Design review of an antibody Fv against the copper chaperone CopZ from Thermincola

Target sequence: MTSTIFTVEGVACQHCKKAVEMALQTLEGVKNASLNLEAKTVDIEFDPRITNEQRLKDAIKDAGYAVK

Starting Fv, numbered sequentially along each chain: VH: EVQLQQSGPVLVKPGASVKISCKASGYTFTSFQMHWVRQSNGKSLEWIGRIIDDRDYTSYKHNFKDKASLTVDKSSSTAYMELHSLTSEDSAVYYCARLFLDYWGQGTTLTVSS VL: QAVVTQESALTTSPGETVTLTCRSSTGEKMSRYFVNWVQEKPDHLFTGLIAGTDIRVPGVPARFSGSLIGDKAALTITGAQTEDEAIYFCALGRGRRVVFGGGTKLTVL

Backbone model:
């Protein structure tokens, strides 16, 4: 298991937090995703044998949020 | 208070293009996606597409890829939808709706008549 | 291409509890969707009620609640009021796409 943190733009509310977390948690290989609205960061725990950081970023982008 | 104010009703001939505006107020415009939806015959809703910024995170329902072009003007907090090559089948009420469909514009009636 | 199914019409009375449902033709669990509920009142007045299955939009009365029940998403109105007479749409979001249900016309007496 590996962890990473991304800065996510365009998150402003609890619905945004749930949307990003759900987009990540439904990906195969993701164990946990926790977005901090104040910091605008998402902390992701994942299995690097199943997924990777680019696929995590793509999932956030598909949900409609930019990753820095 | 969140408000989405759309441009007024439009009557055009087949083959025309129109641009519908949606001016947002009461929130940080760049923090929310804008969705576009149409309602035909006063009943069914059909999602057209969404836009997050001008170039990278725009997506469309597949049958609208060549029909609609979504843009934003961040300086005026305004979203736009341009509709191309209009036919009578495009006659409907068009809505902008903020991300999560929580706040909606008042609708813009488009009538395409020869 | 998912078809989203809702009851076409329901009737209730003031003070009663009514539940509207929403499901996808794909058979996937509703927990995989970002589920929205939207109310349409006369003169094309659309407002959001619930997003993310169960999170009320700020300002929406507490009598509106969202949940998952079996293979369906549900909107429950606890103690329906006459002003709740409206058309209710669910919308399912996943990835880049949103799909609307056909809407439920709720009649309150």
């Amino acid at each position: 298991m590996t962890s990473t943190i991304f800065t996510v733009e365009g998150v402003a509310c609890q619905h945004c937090k749930k949307a990003v977390e759900m987009a990540l948690q439904t990906l195969e290989g993701v164990k946990n995703a926790s977005l901090n609205l104040e910091a605008k960061t998402v902390d992701i725990e994942f299995d690097p044998r199943i997924t990777n950081e680019q696929r995590l970023k793509d999932a956030i982008k598909d949900a409609g949020y930019a990753v820095k | 208070e969140v408000q989405l104010q759309q441009s007024g009703p439009v009557l055009v001939k087949p083959g025309a293009s129109v641009k519908i505006s949606c001016k947002a107020s009461g929130y940080t415009f760049t923090s929310f996606q804008m969705h576009w939806v149409r309602q035909s015959n006063g009943k069914s809703l059909e999602w057209i597409g969404r836009i997050i910024d001008d170039r990278d995170y725009t997506s469309y329902k597949h049958n609208f890829k060549d029909k609609a072009s979504l843009t934003v003007d961040k300086s005026s907090s305004t979203a736009y939808m341009e509709l191309h090559s209009l036919t009578s089948e495009d006659s409907a009420v068009y809505y902008c709706a903020r991300l999560f469909l929580d706040y909606w514009g008042q609708g813009t009636t488009l009538t395409v008549s020869s | 291409q998912a078809v989203v199914t809702q009851e076409s019409a329901l009737t209730t009375s003031p003070g009663e509890t009514v539940t509207l449902t929403c499901r996808s033709s794909t058979g996937e669990k509703m927990s995989r969707y970002f589920v929205n509920w939207v109310q349409e009142k006369p003169d094309h007045l659309f407002t959001g009620l619930i997003a993310g299955t169960d999170i009320r939009v700020p300002g929406v009365p507490a009598r509106f609640s969202g949940s998952l029940i079996g293979d369906k998403a549900a909107l429950t109105i606890t103690g329906a009021q006459t002003e709740d007479e409206a058309i209710y749409f669910c919308a399912l979001g996943r990835g880049r796409r949103v799909v609307f249900g056909g809407g439920t016309k709720l009649t309150v007496l």

Every structure and outcome here is a computed prediction, and none is a laboratory measurement.

Mutant 1. Light-chain Ile55Leu + Val57Ile alters two CDR-L2 residues. Ile55 lies against target His15 and Lys18, with a backbone hydrogen bond to His15, which Val57 only grazes. Predicted binding is preserved, and the starting design remains the template. Leu55 keeps these contacts and adds target Gln14, and Ile57 settles against His15, while heavy-chain Gln33 loses its packing on target Gly64. These small aliphatic changes seem to fit without a net gain.

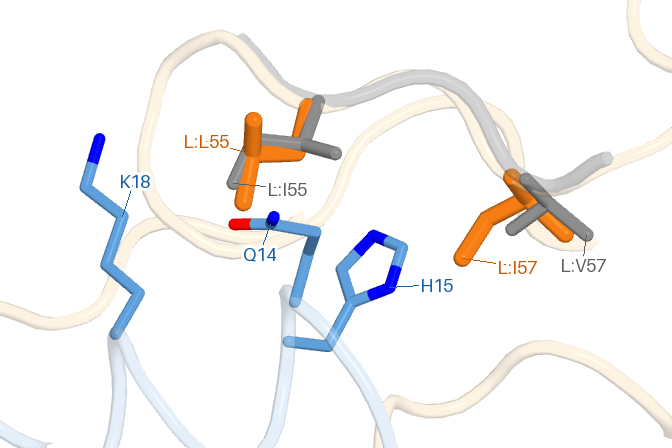
Light-chain Ile55Leu + Val57Ile beside target Gln14, His15 and Lys18, with old side chains gray, new ones orange and target residues blue. Only one of the repeated predictions is pictured each time, with dashes for its possible hydrogen bonds; a bond that most other predictions lack is treated as absent in the text.

Mutant 2. Heavy-chain Gln33Asn + Phe100Lys comes with light-chain Ile55Lys. Gln33 hydrogen-bonds to the target backbone at Ala63 and Gly64, Phe100 in CDR-H3 covers target His15, Cys16 and Ala19, and Ile55 meets His15 and Lys18. Following these mutations, the Fv is predicted to bind far more weakly, and the template stays. No reliable pose emerges. Two hydrophobic contacts become charged and a hydrogen-bonding side chain shortens, and any of these could be responsible.

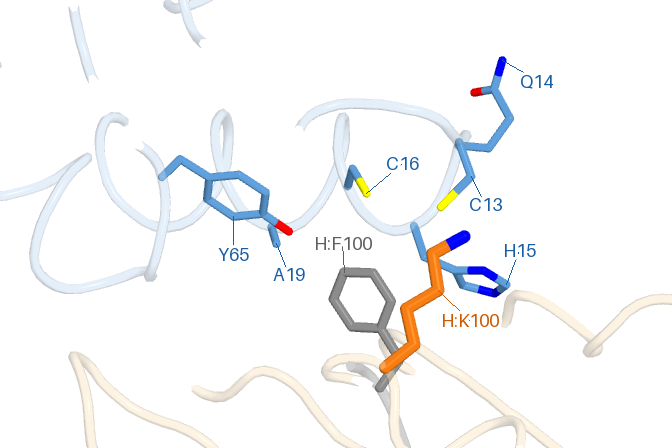
Heavy-chain Phe100Lys, overlaid on the template's pose, near target His15, Cys16, Ala19 and Tyr65.

Mutant 3. Light-chain Ile55Trp + Arg56Gly replaces the isoleucine against target His15 and Lys18 and a neighbor that just brushes His15. With this pair, the modelled Fv holds the target much less firmly, so neither is kept. The complex cannot be placed with confidence. Tryptophan may be too bulky where isoleucine and leucine fit, or glycine may loosen CDR-L2.

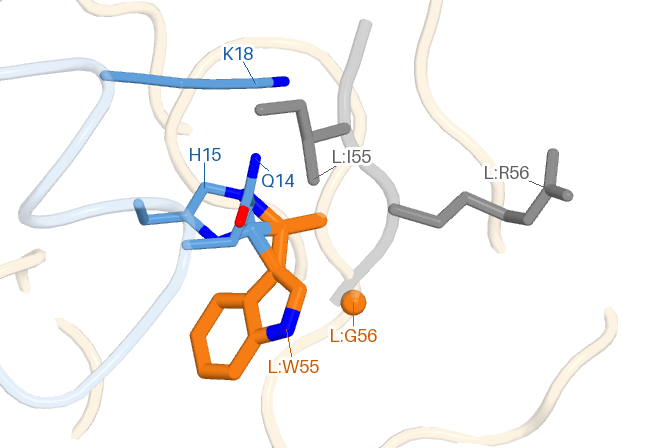
Light-chain Ile55Trp + Arg56Gly beside target Gln14, His15 and Lys18.

Mutant 4. Heavy-chain Ile52Val + Leu99Glu changes residues resting on a target loop, Ile52 from CDR-H2 on Gly64 and Leu99 from CDR-H3 on Tyr65. Predicted affinity improves, and this mutant becomes the template. Glu99 hydrogen-bonds to Tyr65, whose hydroxyl suits a carboxylate partner. Val52 draws back from Gly64 and heavy-chain Gln33 stops packing there, while heavy-chain Tyr57 gains that contact. The new bond, the repacking or both could account for the gain.

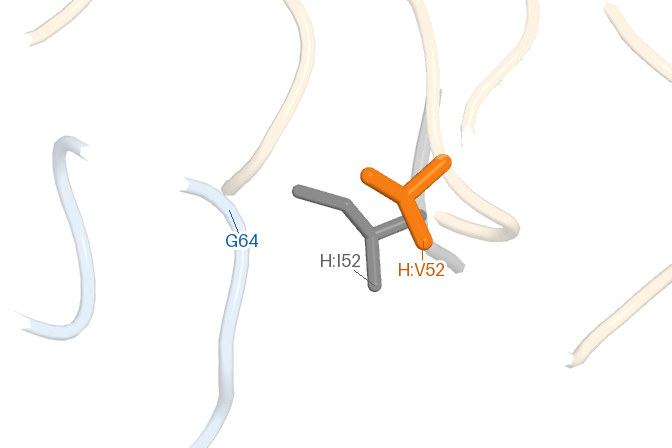
Heavy-chain Ile52Val beside target Gly64.

Mutant 5. Light-chain Glu28Ile + Val57Ile changes a CDR-L1 residue with no stable target contact and the valine at the edge of target His15. The predicted effect on binding is neutral, and the template is unchanged. Ile28 makes no lasting contact either. Ile57 again reaches His15, but that extra packing apparently counts for little here.

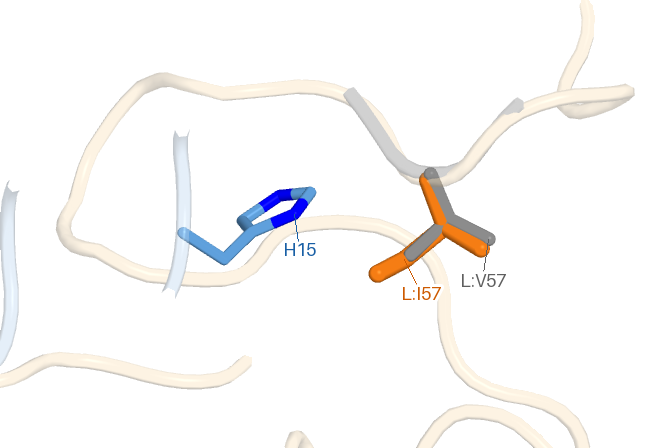
Light-chain Val57Ile beside target His15.

Mutant 6. Heavy-chain Ser31Asp + Asp54Leu comes with light-chain Ile55Leu. Ser31 skims target Gly10, Asp54 has no regular partner, and Ile55 now spans target Gln14, His15 and Lys18. Computed binding is preserved, and the mutations are not carried forward. Asp31 meets target Ala12, Leu54 grazes Ala66, and Leu55 gives up Lys18. Heavy-chain Arg50 gains a hydrogen bond to the target Ala63 backbone, and heavy-chain Phe100 reaches Cys13. More contacts evidently need not mean a better prediction.

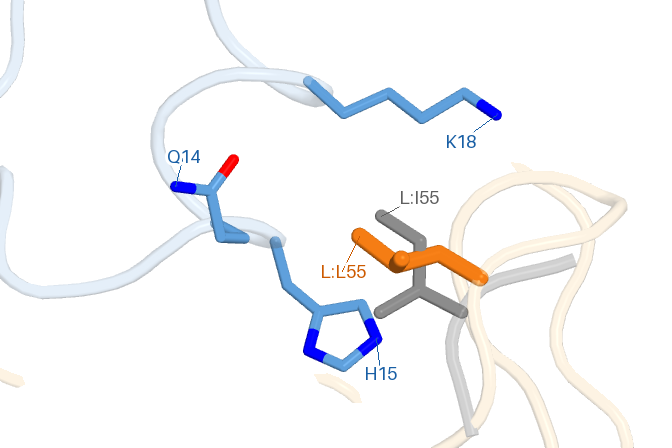
Light-chain Ile55Leu beside target Gln14, His15 and Lys18.

Mutant 7. Heavy-chain Phe100Leu comes with light-chain Ser31Thr + Arg32Lys in CDR-L1. Phe100 sits on target His15 and Cys16, Ser31 brushes target Met22, and Arg32 lies along target Thr26 and hydrogen-bonds to its backbone. Following these mutations, the Fv is expected to bind far more weakly, and the template stands. No dependable pose is found. Leucine is hydrophobic but lacks a flat ring, so losing Phe100 is a plausible cause, though the light-chain mutations may contribute.

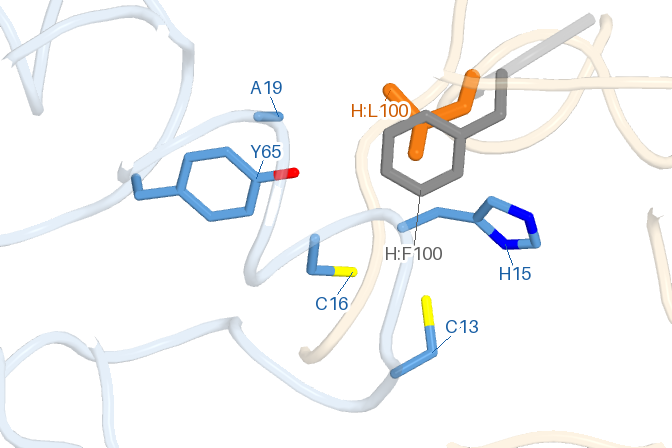
Heavy-chain Phe100Leu near target Cys13, His15, Cys16, Ala19 and Tyr65.

Mutant 8. Heavy-chain Leu101Phe comes with light-chain Arg32Lys + Ile55Leu. Leu101 in CDR-H3 has no persistent target contact, Arg32 engages target Thr26, and Ile55 covers Gln14, His15 and Lys18. With these mutations, the modelled Fv holds the target more firmly and becomes the template. Phe101 stays off the target, Lys32 touches Thr26 without the hydrogen bond, and Leu55 keeps the isoleucine's contacts. The contacts do not explain the gain. Lys32 is tolerated here, which makes it an unlikely sole cause of the loss in mutant 7.

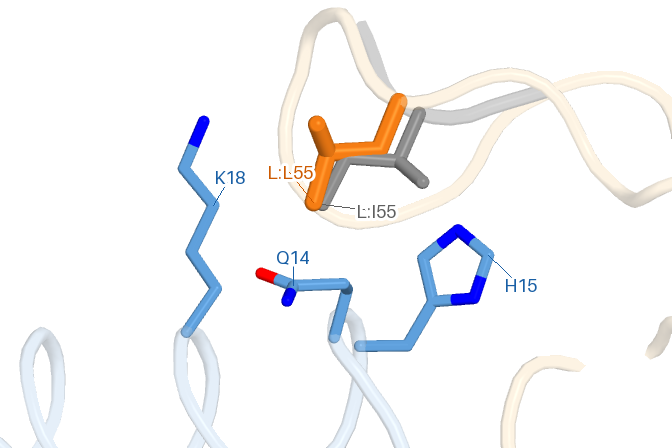
Light-chain Ile55Leu beside target Gln14, His15 and Lys18.

Mutant 9. Light-chain Ala51Tyr + Gly95Val enlarges a framework alanine that touches target His15 and a CDR-L3 glycine that skims target Asp62 and Ala63. Predicted affinity worsens sharply, and the template is retained. The pose becomes uncertain. Tyrosine may crowd His15, or valine may distort a loop that relies on glycine's flexibility.

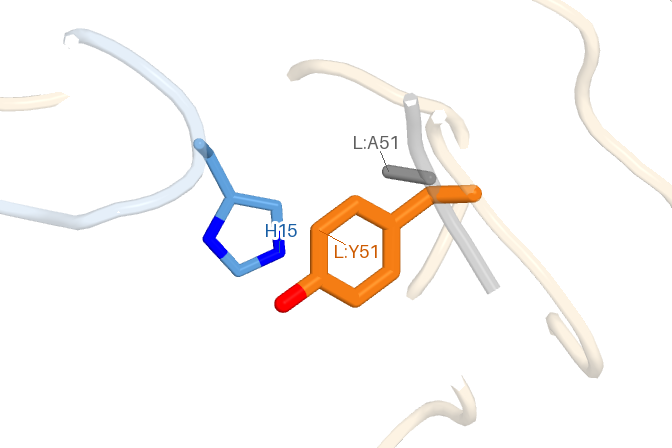
Light-chain Ala51Tyr beside target His15.

Mutant 10. Heavy-chain Val52Tyr comes with light-chain Asp54Glu. In this template Val52 rests on target Gly64, and Asp54 in CDR-L2 forms a salt bridge with target Lys18. The predicted effect on binding is negative, and both are dropped. Tyr52 leaves Gly64 for target Gly10, packing there and hydrogen-bonding to its backbone, while Glu54 keeps the bridge. Heavy-chain Phe32 picks up target Ala12, and heavy-chain Gln33 regains packing and a hydrogen bond at Gly64. These additions do not explain the decline, though either larger side chain might strain the fit.

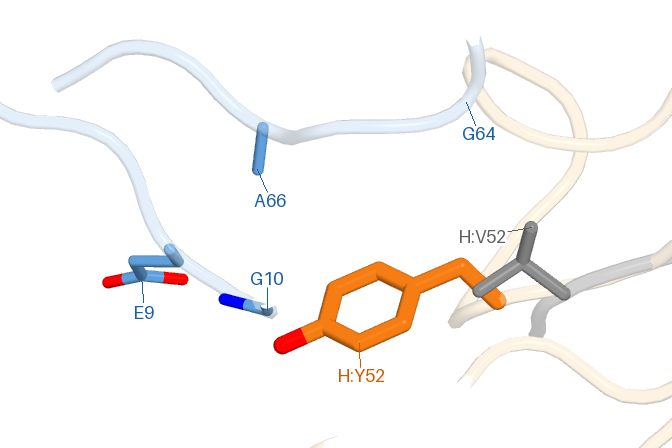
Heavy-chain Val52Tyr among target Glu9, Gly10, Gly64 and Ala66.

Mutant 11. Light-chain Gly52Gln + Arg96Lys alters a CDR-L2 glycine whose backbone hydrogen-bonds to target Lys18 and a CDR-L3 arginine that forms a salt bridge with target Asp62. Computed binding is greatly diminished, and the template stays. No trustworthy pose remains. A side chain at position 52 may obstruct the close backbone approach, or lysine, despite its charge, may not match arginine's reach and hydrogen bonding.

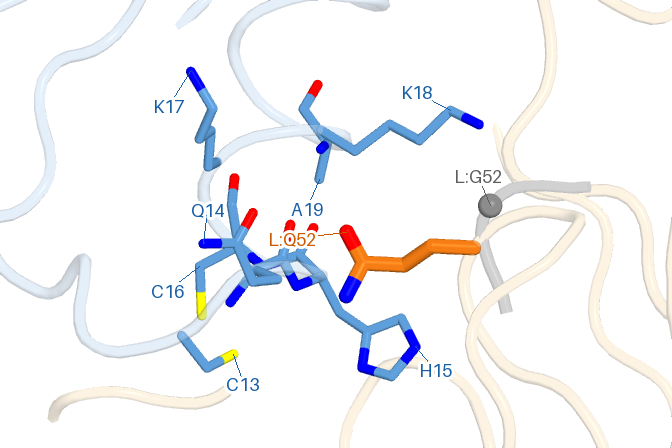
Light-chain Gly52Gln, overlaid on the template's pose, beside the target stretch from Cys13 to Ala19.

Mutant 12. Heavy-chain Glu99Val + Phe100Tyr changes the glutamate bonded to target Tyr65 and the ring over target His15, Cys16 and Ala19. Following these mutations, the Fv is predicted to bind about as strongly as before, and they are not adopted. Val99 loses steady contact, but Tyr100 keeps the ring's packing and takes over the hydrogen bond to Tyr65, which may compensate. Heavy-chain Phe32 also gains target Ala12, and light-chain Phe34 gains His15.

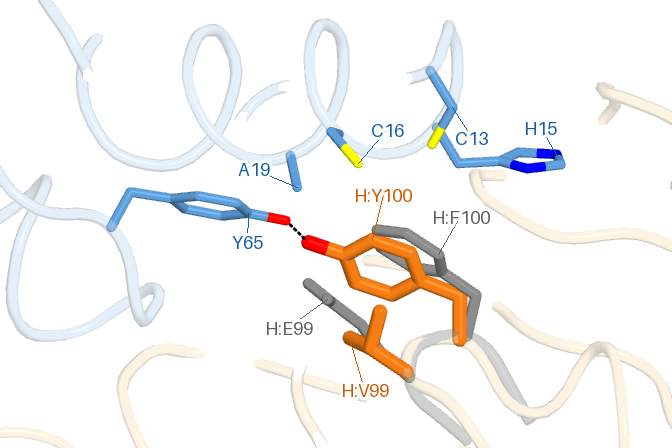
Heavy-chain Glu99Val + Phe100Tyr near target His15, Cys16, Ala19 and Tyr65.

Mutant 13. Light-chain Val57Ile + Val98Thr changes the valine bordering target His15 and a CDR-L3 valine with no stable target contact. With this pair, the modelled Fv holds the target more firmly and becomes the template. Ile57 packs against His15, and Thr98 stays off the target. The same Ile57 contact brings no net gain in mutants 1 and 5, so the benefit may depend on Thr98 or on the changed template.

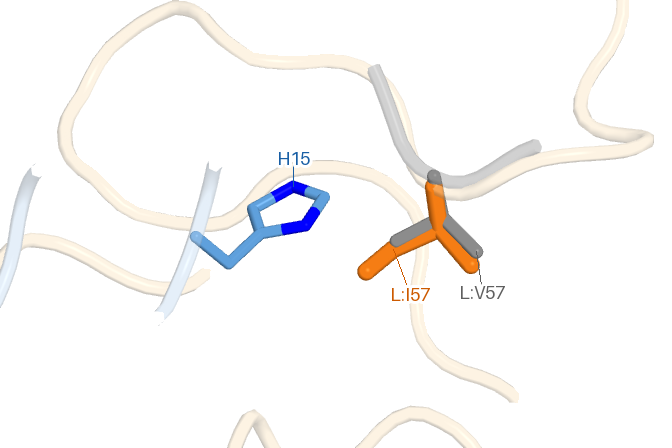
Light-chain Val57Ile beside target His15.

Mutant 14. Light-chain Lys29Ala + Arg97Leu removes positive charges from CDR-L1 and CDR-L3, neither in steady contact with the target. Predicted affinity is maintained, and the template is unchanged. The replacements make no lasting contacts either, which suggests that these charges matter little to the interface.

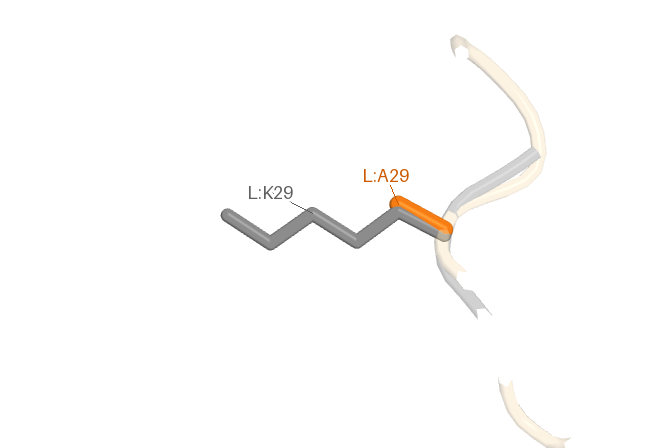
Light-chain Lys29Ala, with no target residue close enough to be drawn.

Mutant 15. Heavy-chain Tyr57Phe comes with light-chain Ser31Asn. Tyr57 in CDR-H2 lies across target Lys61, Gly64 and Ala66, while Ser31 grazes target Met22 and Thr26. The predicted effect on binding is neutral, and the template stays. Phe57 keeps the ring's contacts and adds target Tyr65, and Asn31 remains marginal. The ring seems to do its work without the hydroxyl.

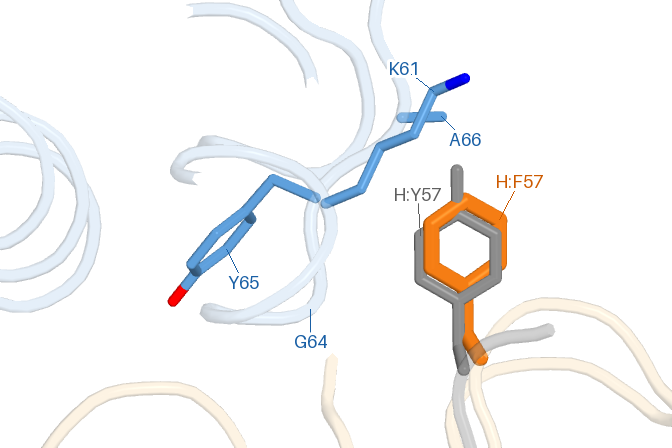
Heavy-chain Tyr57Phe beside target Lys61, Gly64, Tyr65 and Ala66.

The best design is mutant 13, which has a confidently modelled interface and is predicted to bind far better than the starting Fv. It carries heavy-chain Ile52Val + Leu99Glu + Leu101Phe and light-chain Arg32Lys + Ile55Leu + Val57Ile + Val98Thr.

Final sequence: VH: EVQLQQSGPVLVKPGASVKISCKASGYTFTSFQMHWVRQSNGKSLEWIGRIVDDRDYTSYKHNFKDKASLTVDKSSSTAYMELHSLTSEDSAVYYCAREFFDYWGQGTTLTVSS VL: QAVVTQESALTTSPGETVTLTCRSSTGEKMSKYFVNWVQEKPDHLFTGLIAGTDLRIPGVPARFSGSLIGDKAALTITGAQTEDEAIYFCALGRGRRTVFGGGTKLTVL

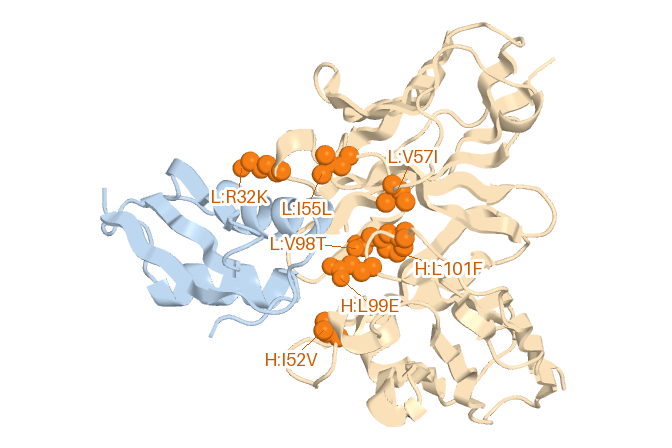
The whole final complex, with the target pale blue, the Fv pale orange and side chains that differ from the start as orange spheres.

The predictions favor a binder that covers two parts of CopZ. On the helix bearing His15, Cys16, Lys18 and Ala19, they favor an aromatic ring at heavy-chain 100, medium aliphatic side chains at light-chain 55 and 57, and an acid at light-chain 54 facing Lys18. Light-chain Ala51 and Gly52 lie close to this helix and appear best kept small, while light-chain Phe34 and Lys32 extend the packing toward target Thr26.

Along target Lys61 to Ala66, they favor a ring at heavy-chain 57, a compact aliphatic residue at heavy-chain 52, and a hydrogen bond to Tyr65 from heavy-chain Glu99 or Tyr100. Heavy-chain Gln33 and Arg50 bond to the target backbone here, and light-chain Arg96 rests against Asp62, although the final model lacks their salt bridge.

The mutations to avoid are those that remove the ring at heavy-chain 100, put lysine or tryptophan at light-chain 55, or enlarge heavy-chain 52 or light-chain 51, 52 or 95. Each occurs only alongside other mutations, so these cautions are inferences.